The starting design was a helical minibinder of 90 residues, modelled with its first two helices against a bacterial PIN domain-containing protein.

Target sequence: MTFSSCLTNQNNVIVLDASVIINLLATANASAILQALKSDLVVTGNVVREIDQGLANGRPESKHLAELIDARVLRMEELAGPSLEHFFDMVSGHTSDSLGDGEAATLAFAYSNGFCAAIDEKKATRIAGERFEAMKLVTTIDILAYKPVQALLGHEVLGNATLQALQVARMQVRPHQFDWVAQLIGADNLAECASLKKLARRRIESLGTTIPTSSVDTRRLPS

Starting binder sequence: MSDERLDKFYEKVVRYLEKKFKKLIKKGDESVEEVIEKIFADFARIFFQAFGLDPSDGLTPEQLEKYLYYKNKFEKFIEELLELMREVNN

Structure prediction before any mutation:
Amino acid sequence: MTFSSCLTNQNNVIVLDASVIINLLATANASAILQALKSDLVVTGNVVREIDQGLANGRPESKHLAELIDARVLRMEELAGPSLEHFFDMVSGHTSDSLGDGEAATLAFAYSNGFCAAIDEKKATRIAGERFEAMKLVTTIDILAYKPVQALLGHEVLGNATLQALQVARMQVRPHQFDWVAQLIGADNLAECASLKKLARRRIESLGTTIPTSSVDTRRLPS
Amino acid sequence: MSDERLDKFYEKVVRYLEKKFKKLIKKGDESVEEVIEKIFADFARIFFQAFGLDPSDGLTPEQLEKYLYYKNKFEKFIEELLELMREVNN
Repeated sequence: MTFSSCLTNQNNVIVLDASVIINLLATANASAILQALKSDLVVTGNVVREIDQGLANGRPESKHLAELIDARVLRMEELAGPSLEHFFDMVSGHTSDSLGDGEAATLAFAYSNGFCAAIDEKKATRIAGERFEAMKLVTTIDILAYKPVQALLGHEVLGNATLQALQVARMQVRPHQFDWVAQLIGADNLAECASLKKLARRRIESLGTTIPTSSVDTRRLPS
Repeated sequence: MSDERLDKFYEKVVRYLEKKFKKLIKKGDESVEEVIEKIFADFARIFFQAFGLDPSDGLTPEQLEKYLYYKNKFEKFIEELLELMREVNN
């Protein structure tokens, strides 16, 4: 399941936000997943610097990101010209309308060049839709659900990879992505993902109003 | 880039770096001196980006004069900001 054409076009360039990189690294399969996209992949200098700030806390993401760049799985680009102006416009808004550095840089670079952006945060997706017509956006879950990635990893490895991103990186899941994630990781693992508790509750409430008592619900949460 | 555009650009940069400075100071993971070093490194990088330059390319004499003018303004801004923060905390 995907809701963007970014992944179906072979000439796409995709600009990755920090959360997407962190989620993919948490899968322990980042290089293989990224290479399966068959797209040019960009990370802004702002995102690299943001992830580098985590190194002071002993976080390994900075080293792994550097390895991906050295291996040319990703390329780093700096903001310039129109993208720099868009960046400052996005970071200077009111609190409810302002973005973090990495998100603003990712959107600014993608928009200025007509590229796709990979963003997990709902606020950033909303602001992108308000500011930029026809910008193509994807999430980490869209990348994981992309058919070549599924074929590469297989169900068991993809399920473990997705679970690691949920548990280690606290990967966000949109309401329309919940069923795919739940089926992939299974009910027992679903209950251990704190970030999914609200979505799971809403799903159970929805089923409670529509499912006859004679139906067996195989999607029950583990106890 | 025209002087009017550079003045407006500088104002945006100052607002952004002031916000970042205050956030890093509040977080408390680094000394004031370490935060200042980061903020001035950011200032230099952003101005080179505005000129369309890699840091290794060197500035024309005109670009260098403009850069140093705004860097000096920013140094004074940071000094005033630090003084204000001491007064509030004392």

From the binder's first helix, Phe9, Lys12, Val13 and Tyr16 gathered around the target's Phe88. Lys12 also formed a salt bridge with target Asp89, and Tyr16 a hydrogen bond with target Asp101. From the second helix, Ile46 touched Phe88, Gln49 hydrogen-bonded to target Glu78, and Arg45 lay against target Arg49.

All structures and outcomes were computational predictions, so whether binding rose, fell or held was computed rather than measured. Each variant was built on and compared with the reference, meaning the best design up to that point. Mutations always refer to the binder.

F9W+I46E was strongly disfavored by the calculation. Phe9 had rested against the target's Leu84 and Phe88, and Ile46 against Phe88, but the variant could not be placed reliably, so its contacts were unknown. A bulkier ring may have crowded this hydrophobic patch, or a carboxylate may have been costly to bury there; the two effects could not be separated.

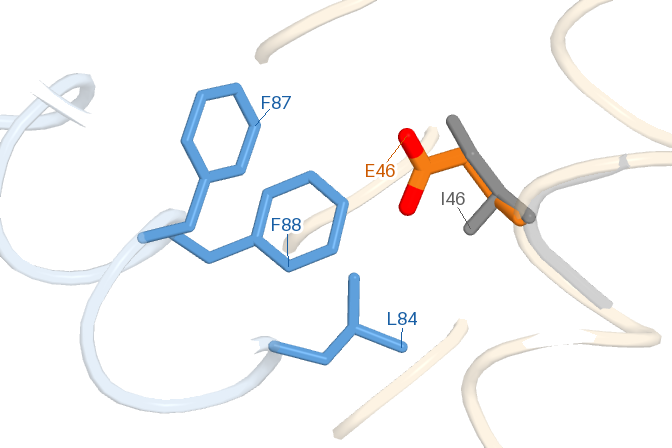
I46E near target Leu84, Phe87 and Phe88, with the variant overlaid on the earlier pose (in close-ups, old side chains are gray, new ones orange and target residues blue). In every panel, a dashed line is a polar contact in that particular model; the description keeps to bonds found in a majority of the models.

For F9M+Q49M, predicted affinity was lower. Met9 still reached the target's Phe88 but no longer its Leu84. On the second helix, Met49 touched target Glu78 and Leu84 without the hydrogen bond that glutamine had made to Glu78. Either loss could have contributed, as could the flexibility of two methionines.

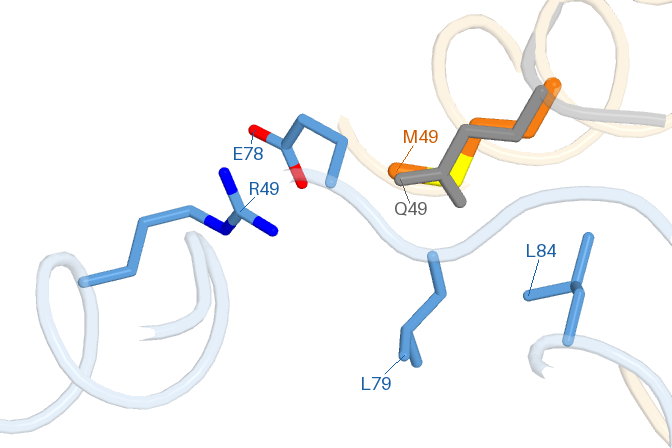
Q49M with target Arg49, Glu78, Leu79 and Leu84.

K12L+K19A was expected to reduce affinity. Leu12 stayed against the target's Phe88 but, being uncharged, gave up the salt bridge to Asp89. Further along the first helix, Lys19 had only grazed target Val91 and Ser98, and alanine made no lasting contact. The salt bridge was the more obvious loss, although the pair did not isolate it.

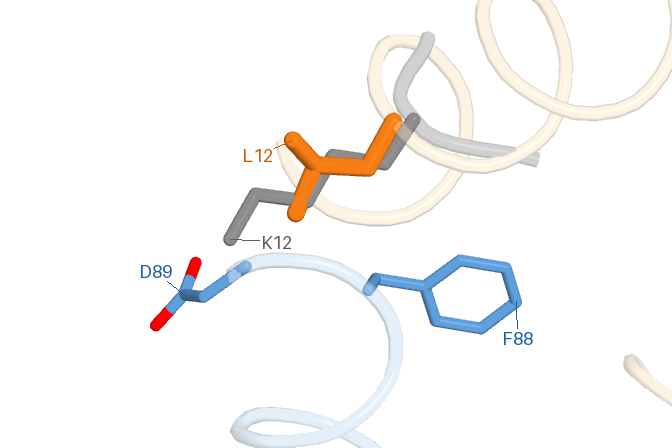
K12L with target Phe88 and Asp89.

K12Y came out far behind in the prediction. No dependable binding pose emerged. Lysine had offered a slim hydrocarbon stem to the target's Phe88 and a charged tip to Asp89, and a rigid, neutral ring presumably suited that combination poorly.

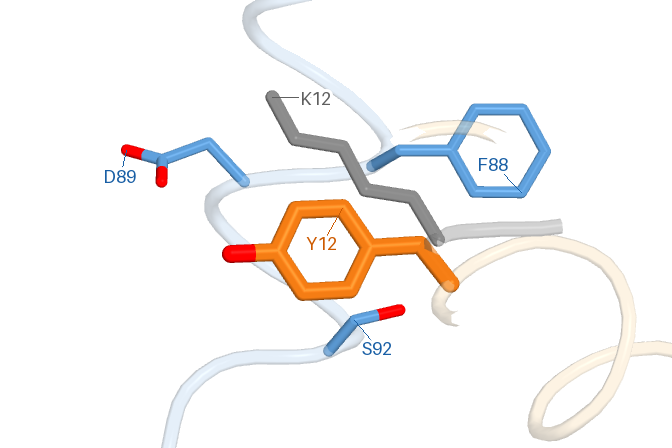
K12Y with target Phe88, Asp89 and Ser92.

R15I was predicted to be helpful. Arg15, on the first helix, had made no persistent contact, whereas isoleucine settled against the target's Ser92. Binder Lys12 now touched Ser92 as well, and binder Gln49 gained a hydrogen bond to the backbone of target Leu79. A compact nonpolar side chain may have closed this edge of the interface better than a long, mobile one. The variant became the reference.

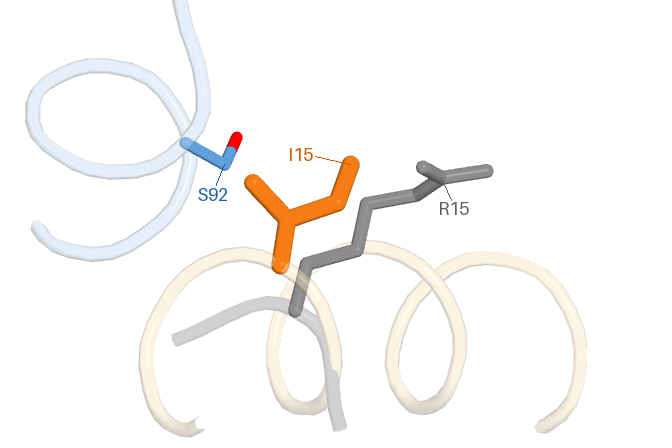
R15I with target Ser92.

With K19R, predicted affinity was higher. In the reference that carried Ile15, Lys19 hydrogen-bonded to the backbone of the target's Val91 and Gly93, where a helix gives way to a loop. Arginine kept the same partners, so the contacts alone did not explain the gain. Its guanidinium group may have met the backbone carbonyls with better geometry. Arg19 was carried forward alongside Ile15.

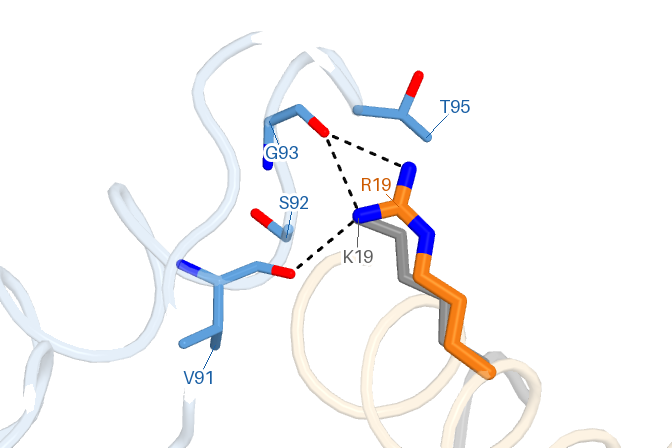
K19R with target Val91, Ser92, Gly93 and Thr95.

The calculation disfavored K12N. Asparagine kept contact with the target's Phe88 and Ser92 and hydrogen-bonded to Asp89 and Ser92, but the salt bridge was gone. Binder Arg19 also lost its bond to the backbone of target Gly93. Neutral hydrogen bonds apparently did not make up for a positive charge beside Asp89.

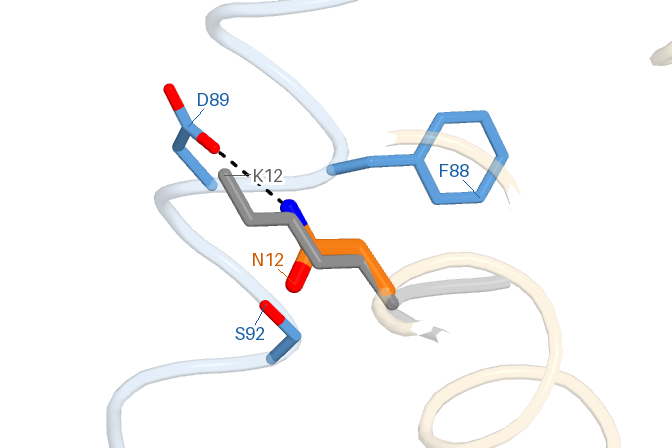
K12N with target Phe88, Asp89 and Ser92.

V13A was expected to reduce affinity sharply. Alanine still touched the target's Phe88, as valine had, but with less surface to offer. Elsewhere, binder Arg19 gained contact with target Ser92 while Lys12 lost it, and binder Gln49 lost its bond to the target's Leu79 backbone. Removing two methyl groups probably loosened the fit around Phe88 and let the neighbors shift.

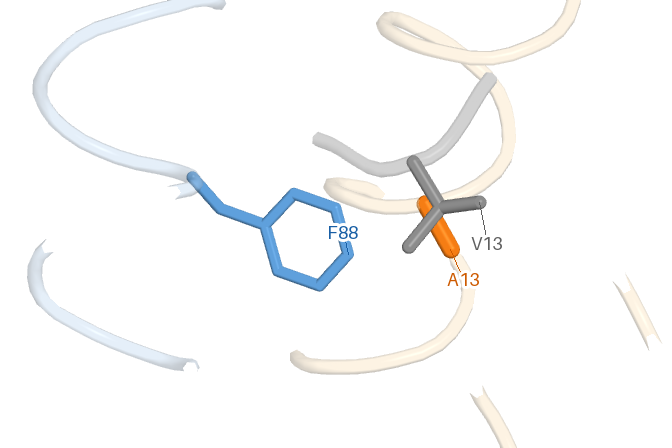
V13A with target Phe88.

K12N+V88E came out behind in the prediction. Asn12 again traded the salt bridge for hydrogen bonds to the target's Asp89 and Ser92. The binder's position 88, on its third helix, stayed clear of the target as either valine or glutamate. The result resembled that of K12N alone, which suggested that the change at position 12 was mainly responsible.

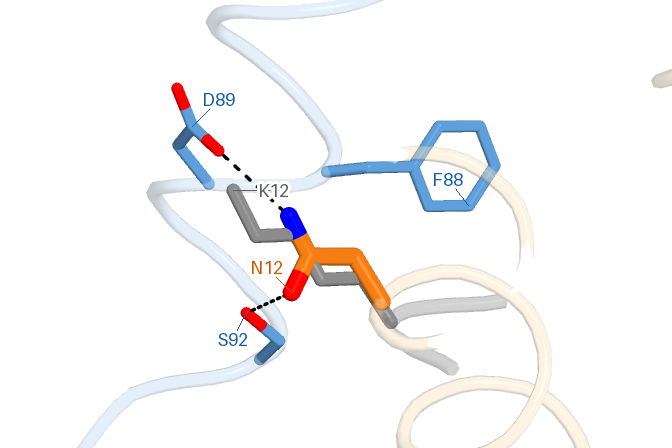
K12N, from K12N+V88E, with target Phe88, Asp89 and Ser92.

Q49R was predicted to be harmful. Binder Gln49 had hydrogen-bonded to the target's Glu78 and Leu79 backbone and leaned against its Leu84. Arginine merely touched Glu78, forming no salt bridge despite the opposite charges. The longer side chain may have fitted poorly, and its charge may have been unwelcome near the target's own Arg49.

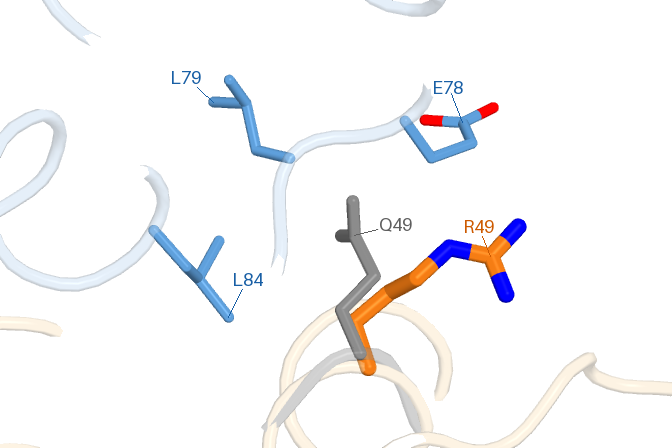
Q49R with target Glu78, Leu79 and Leu84.

L84E was predicted to be harmless, leaving affinity about the same. This was the binder's Leu84, on the third helix, and neither it nor the glutamate engaged the target, which fitted the lack of effect. The mutation was not kept.

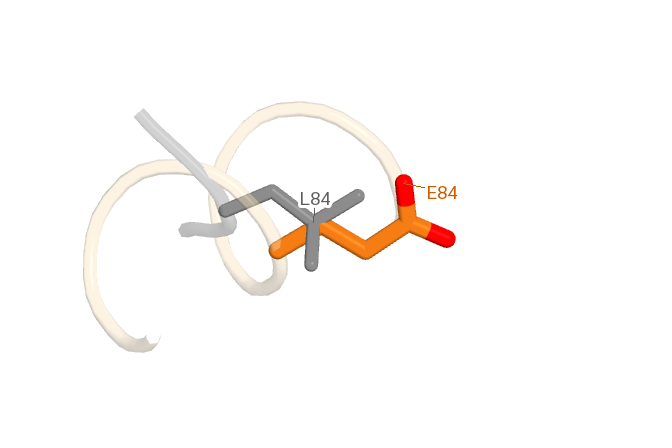
L84E, with no target residue near enough to be drawn.

F9L+L17F was expected to enhance affinity. Leu9 touched the target's Leu84 and Phe88 just as phenylalanine had, while position 17, also on the first helix, made no regular target contact before or after. Binder Lys12 gained close contact with target Asp89, and Arg19 with Ser92. In exchange, binder Tyr16 lost target Phe87, and Gln49 lost its bond to the Leu79 backbone.

Leucine may have fitted the patch more comfortably, or Phe17 may have adjusted the binder's own packing, but neither mutation was tested alone. Both entered the reference, joining Ile15 and Arg19.

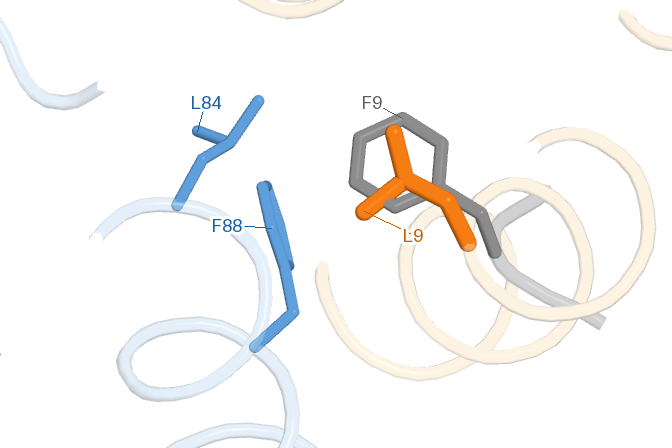
F9L, from F9L+L17F, with target Leu84 and Phe88.

R45I lowered predicted affinity. Binder Arg45 had lain against the target's Arg49, an apparently repulsive pairing, and isoleucine removed the like charge but also lost touch with the target. Arginines can stack through their flat guanidinium groups, so the contact may have been worth more than the repulsion cost.

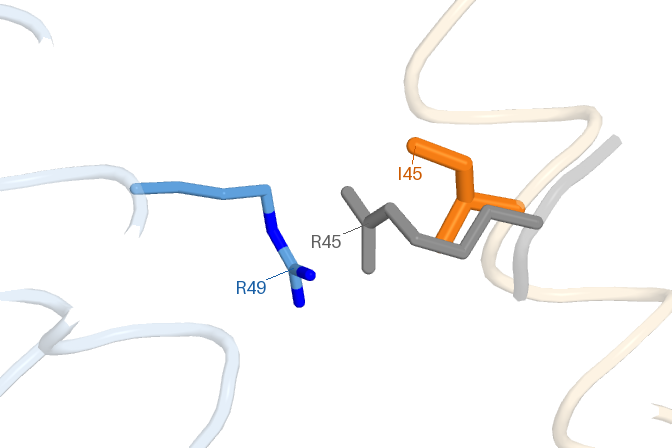
R45I with target Arg49.

Q49L left predicted affinity essentially unchanged. Leucine touched the target's Glu78 without a hydrogen bond, and neither it nor binder Leu9 still reached target Leu84. The contacts did not show why these losses cost so little, but the bond to Glu78 appeared dispensable in this background. The reference retained Gln49.

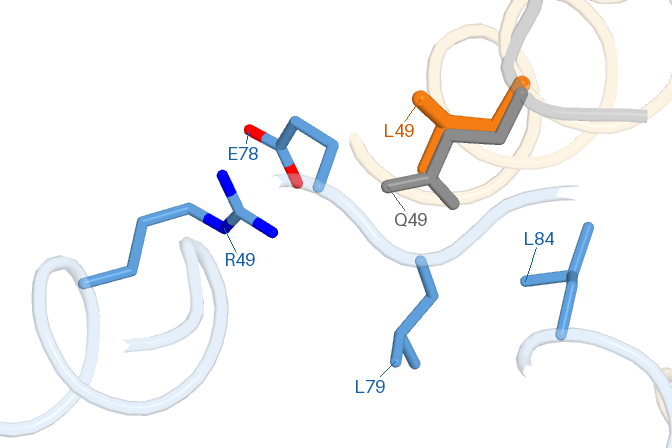
Q49L with target Arg49, Glu78, Leu79 and Leu84.

With K12V, predicted affinity was much lower. Valine remained against the target's Phe88 and Ser92 but lost Asp89 entirely, salt bridge included. Toward the binder's N terminus, Met1 came away from target Glu85 and Leu9 from target Leu84. A short, branched side chain could not bridge to the aspartate, and the start of the helix seemed to sit less closely as a result.

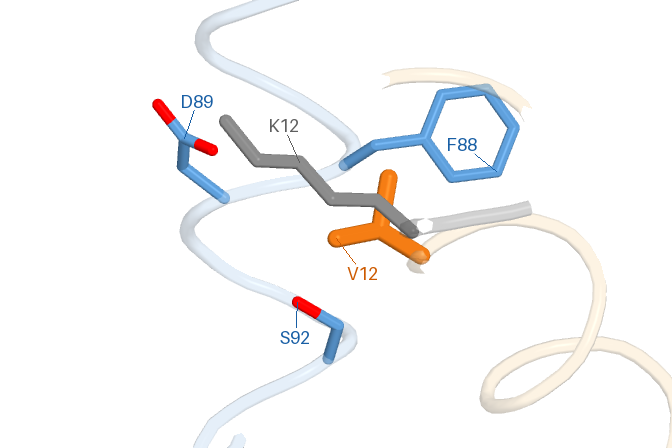
K12V with target Phe88, Asp89 and Ser92.

K12Q+V13W was heavily disfavored by the calculation. Gln12 still touched the target's Phe88 and Ser92 but held Asp89 by a hydrogen bond in place of the salt bridge, and Trp13 lay against Phe88. Binder Met1 lost target Glu85, while Leu9 and Gln49 both lost target Leu84. The large indole may have wedged the surfaces apart, though its effect could not be separated from that of the missing charge.

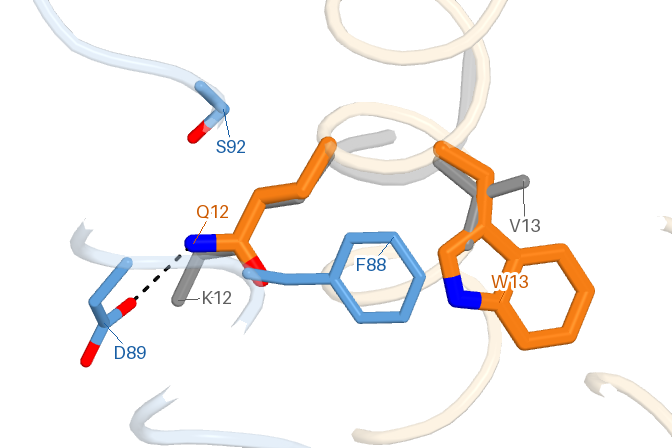
K12Q+V13W with target Phe88, Asp89 and Ser92.

The best design overall was therefore the reference carrying F9L+R15I+L17F+K19R. It came out far ahead of the starting design in the prediction, and its interface was modelled with confidence.

Final binder sequence: MSDERLDKLYEKVVIYFERKFKKLIKKGDESVEEVIEKIFADFARIFFQAFGLDPSDGLTPEQLEKYLYYKNKFEKFIEELLELMREVNN

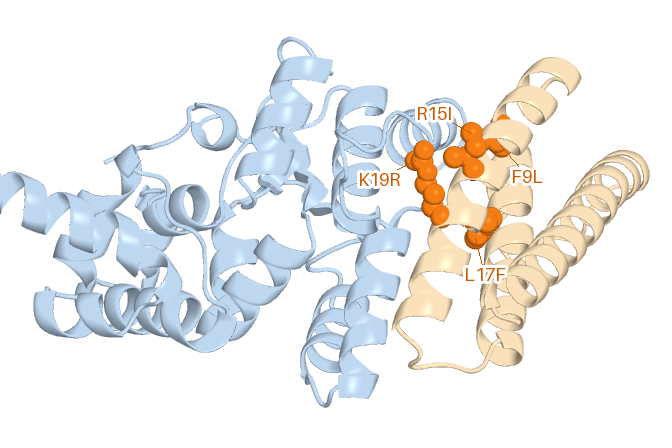
The whole final complex, with the target pale blue, the binder pale orange and the side chains that differ from the start as orange spheres.

Taken together, the predictions favored a snug nonpolar surround for the target's Phe88, supplied by binder Leu9, Val13, Tyr16, Ile46 and the stem of Lys12. Size appeared to matter: alanine at position 13 was strongly disfavored, as were the pairs that placed tryptophan at 9 or 13, one of which also put glutamate at 46. Leucine at 9 was favored in combination with phenylalanine at 17. The most consistent preference was for lysine at 12, reaching target Asp89, since every variant with a neutral residue there fell behind.

Around that center, the calculation favored a compact hydrophobic residue at binder position 15, against target Ser92, and arginine at 19, bonding to the backbone of target Val91 and Gly93. On the second helix it preferred arginine to isoleucine at 45 despite the neighboring like charge, and accepted glutamine or leucine at 49 but disfavored arginine. Binder Tyr16 with target Asp101, and binder Met1 and Arg5 with target Glu85, completed the modelled interface but were never varied. The third-helix mutations offered no predicted gain. The main things to avoid, by these predictions, were losing the charge that faces Asp89 and underfilling or crowding the space around Phe88.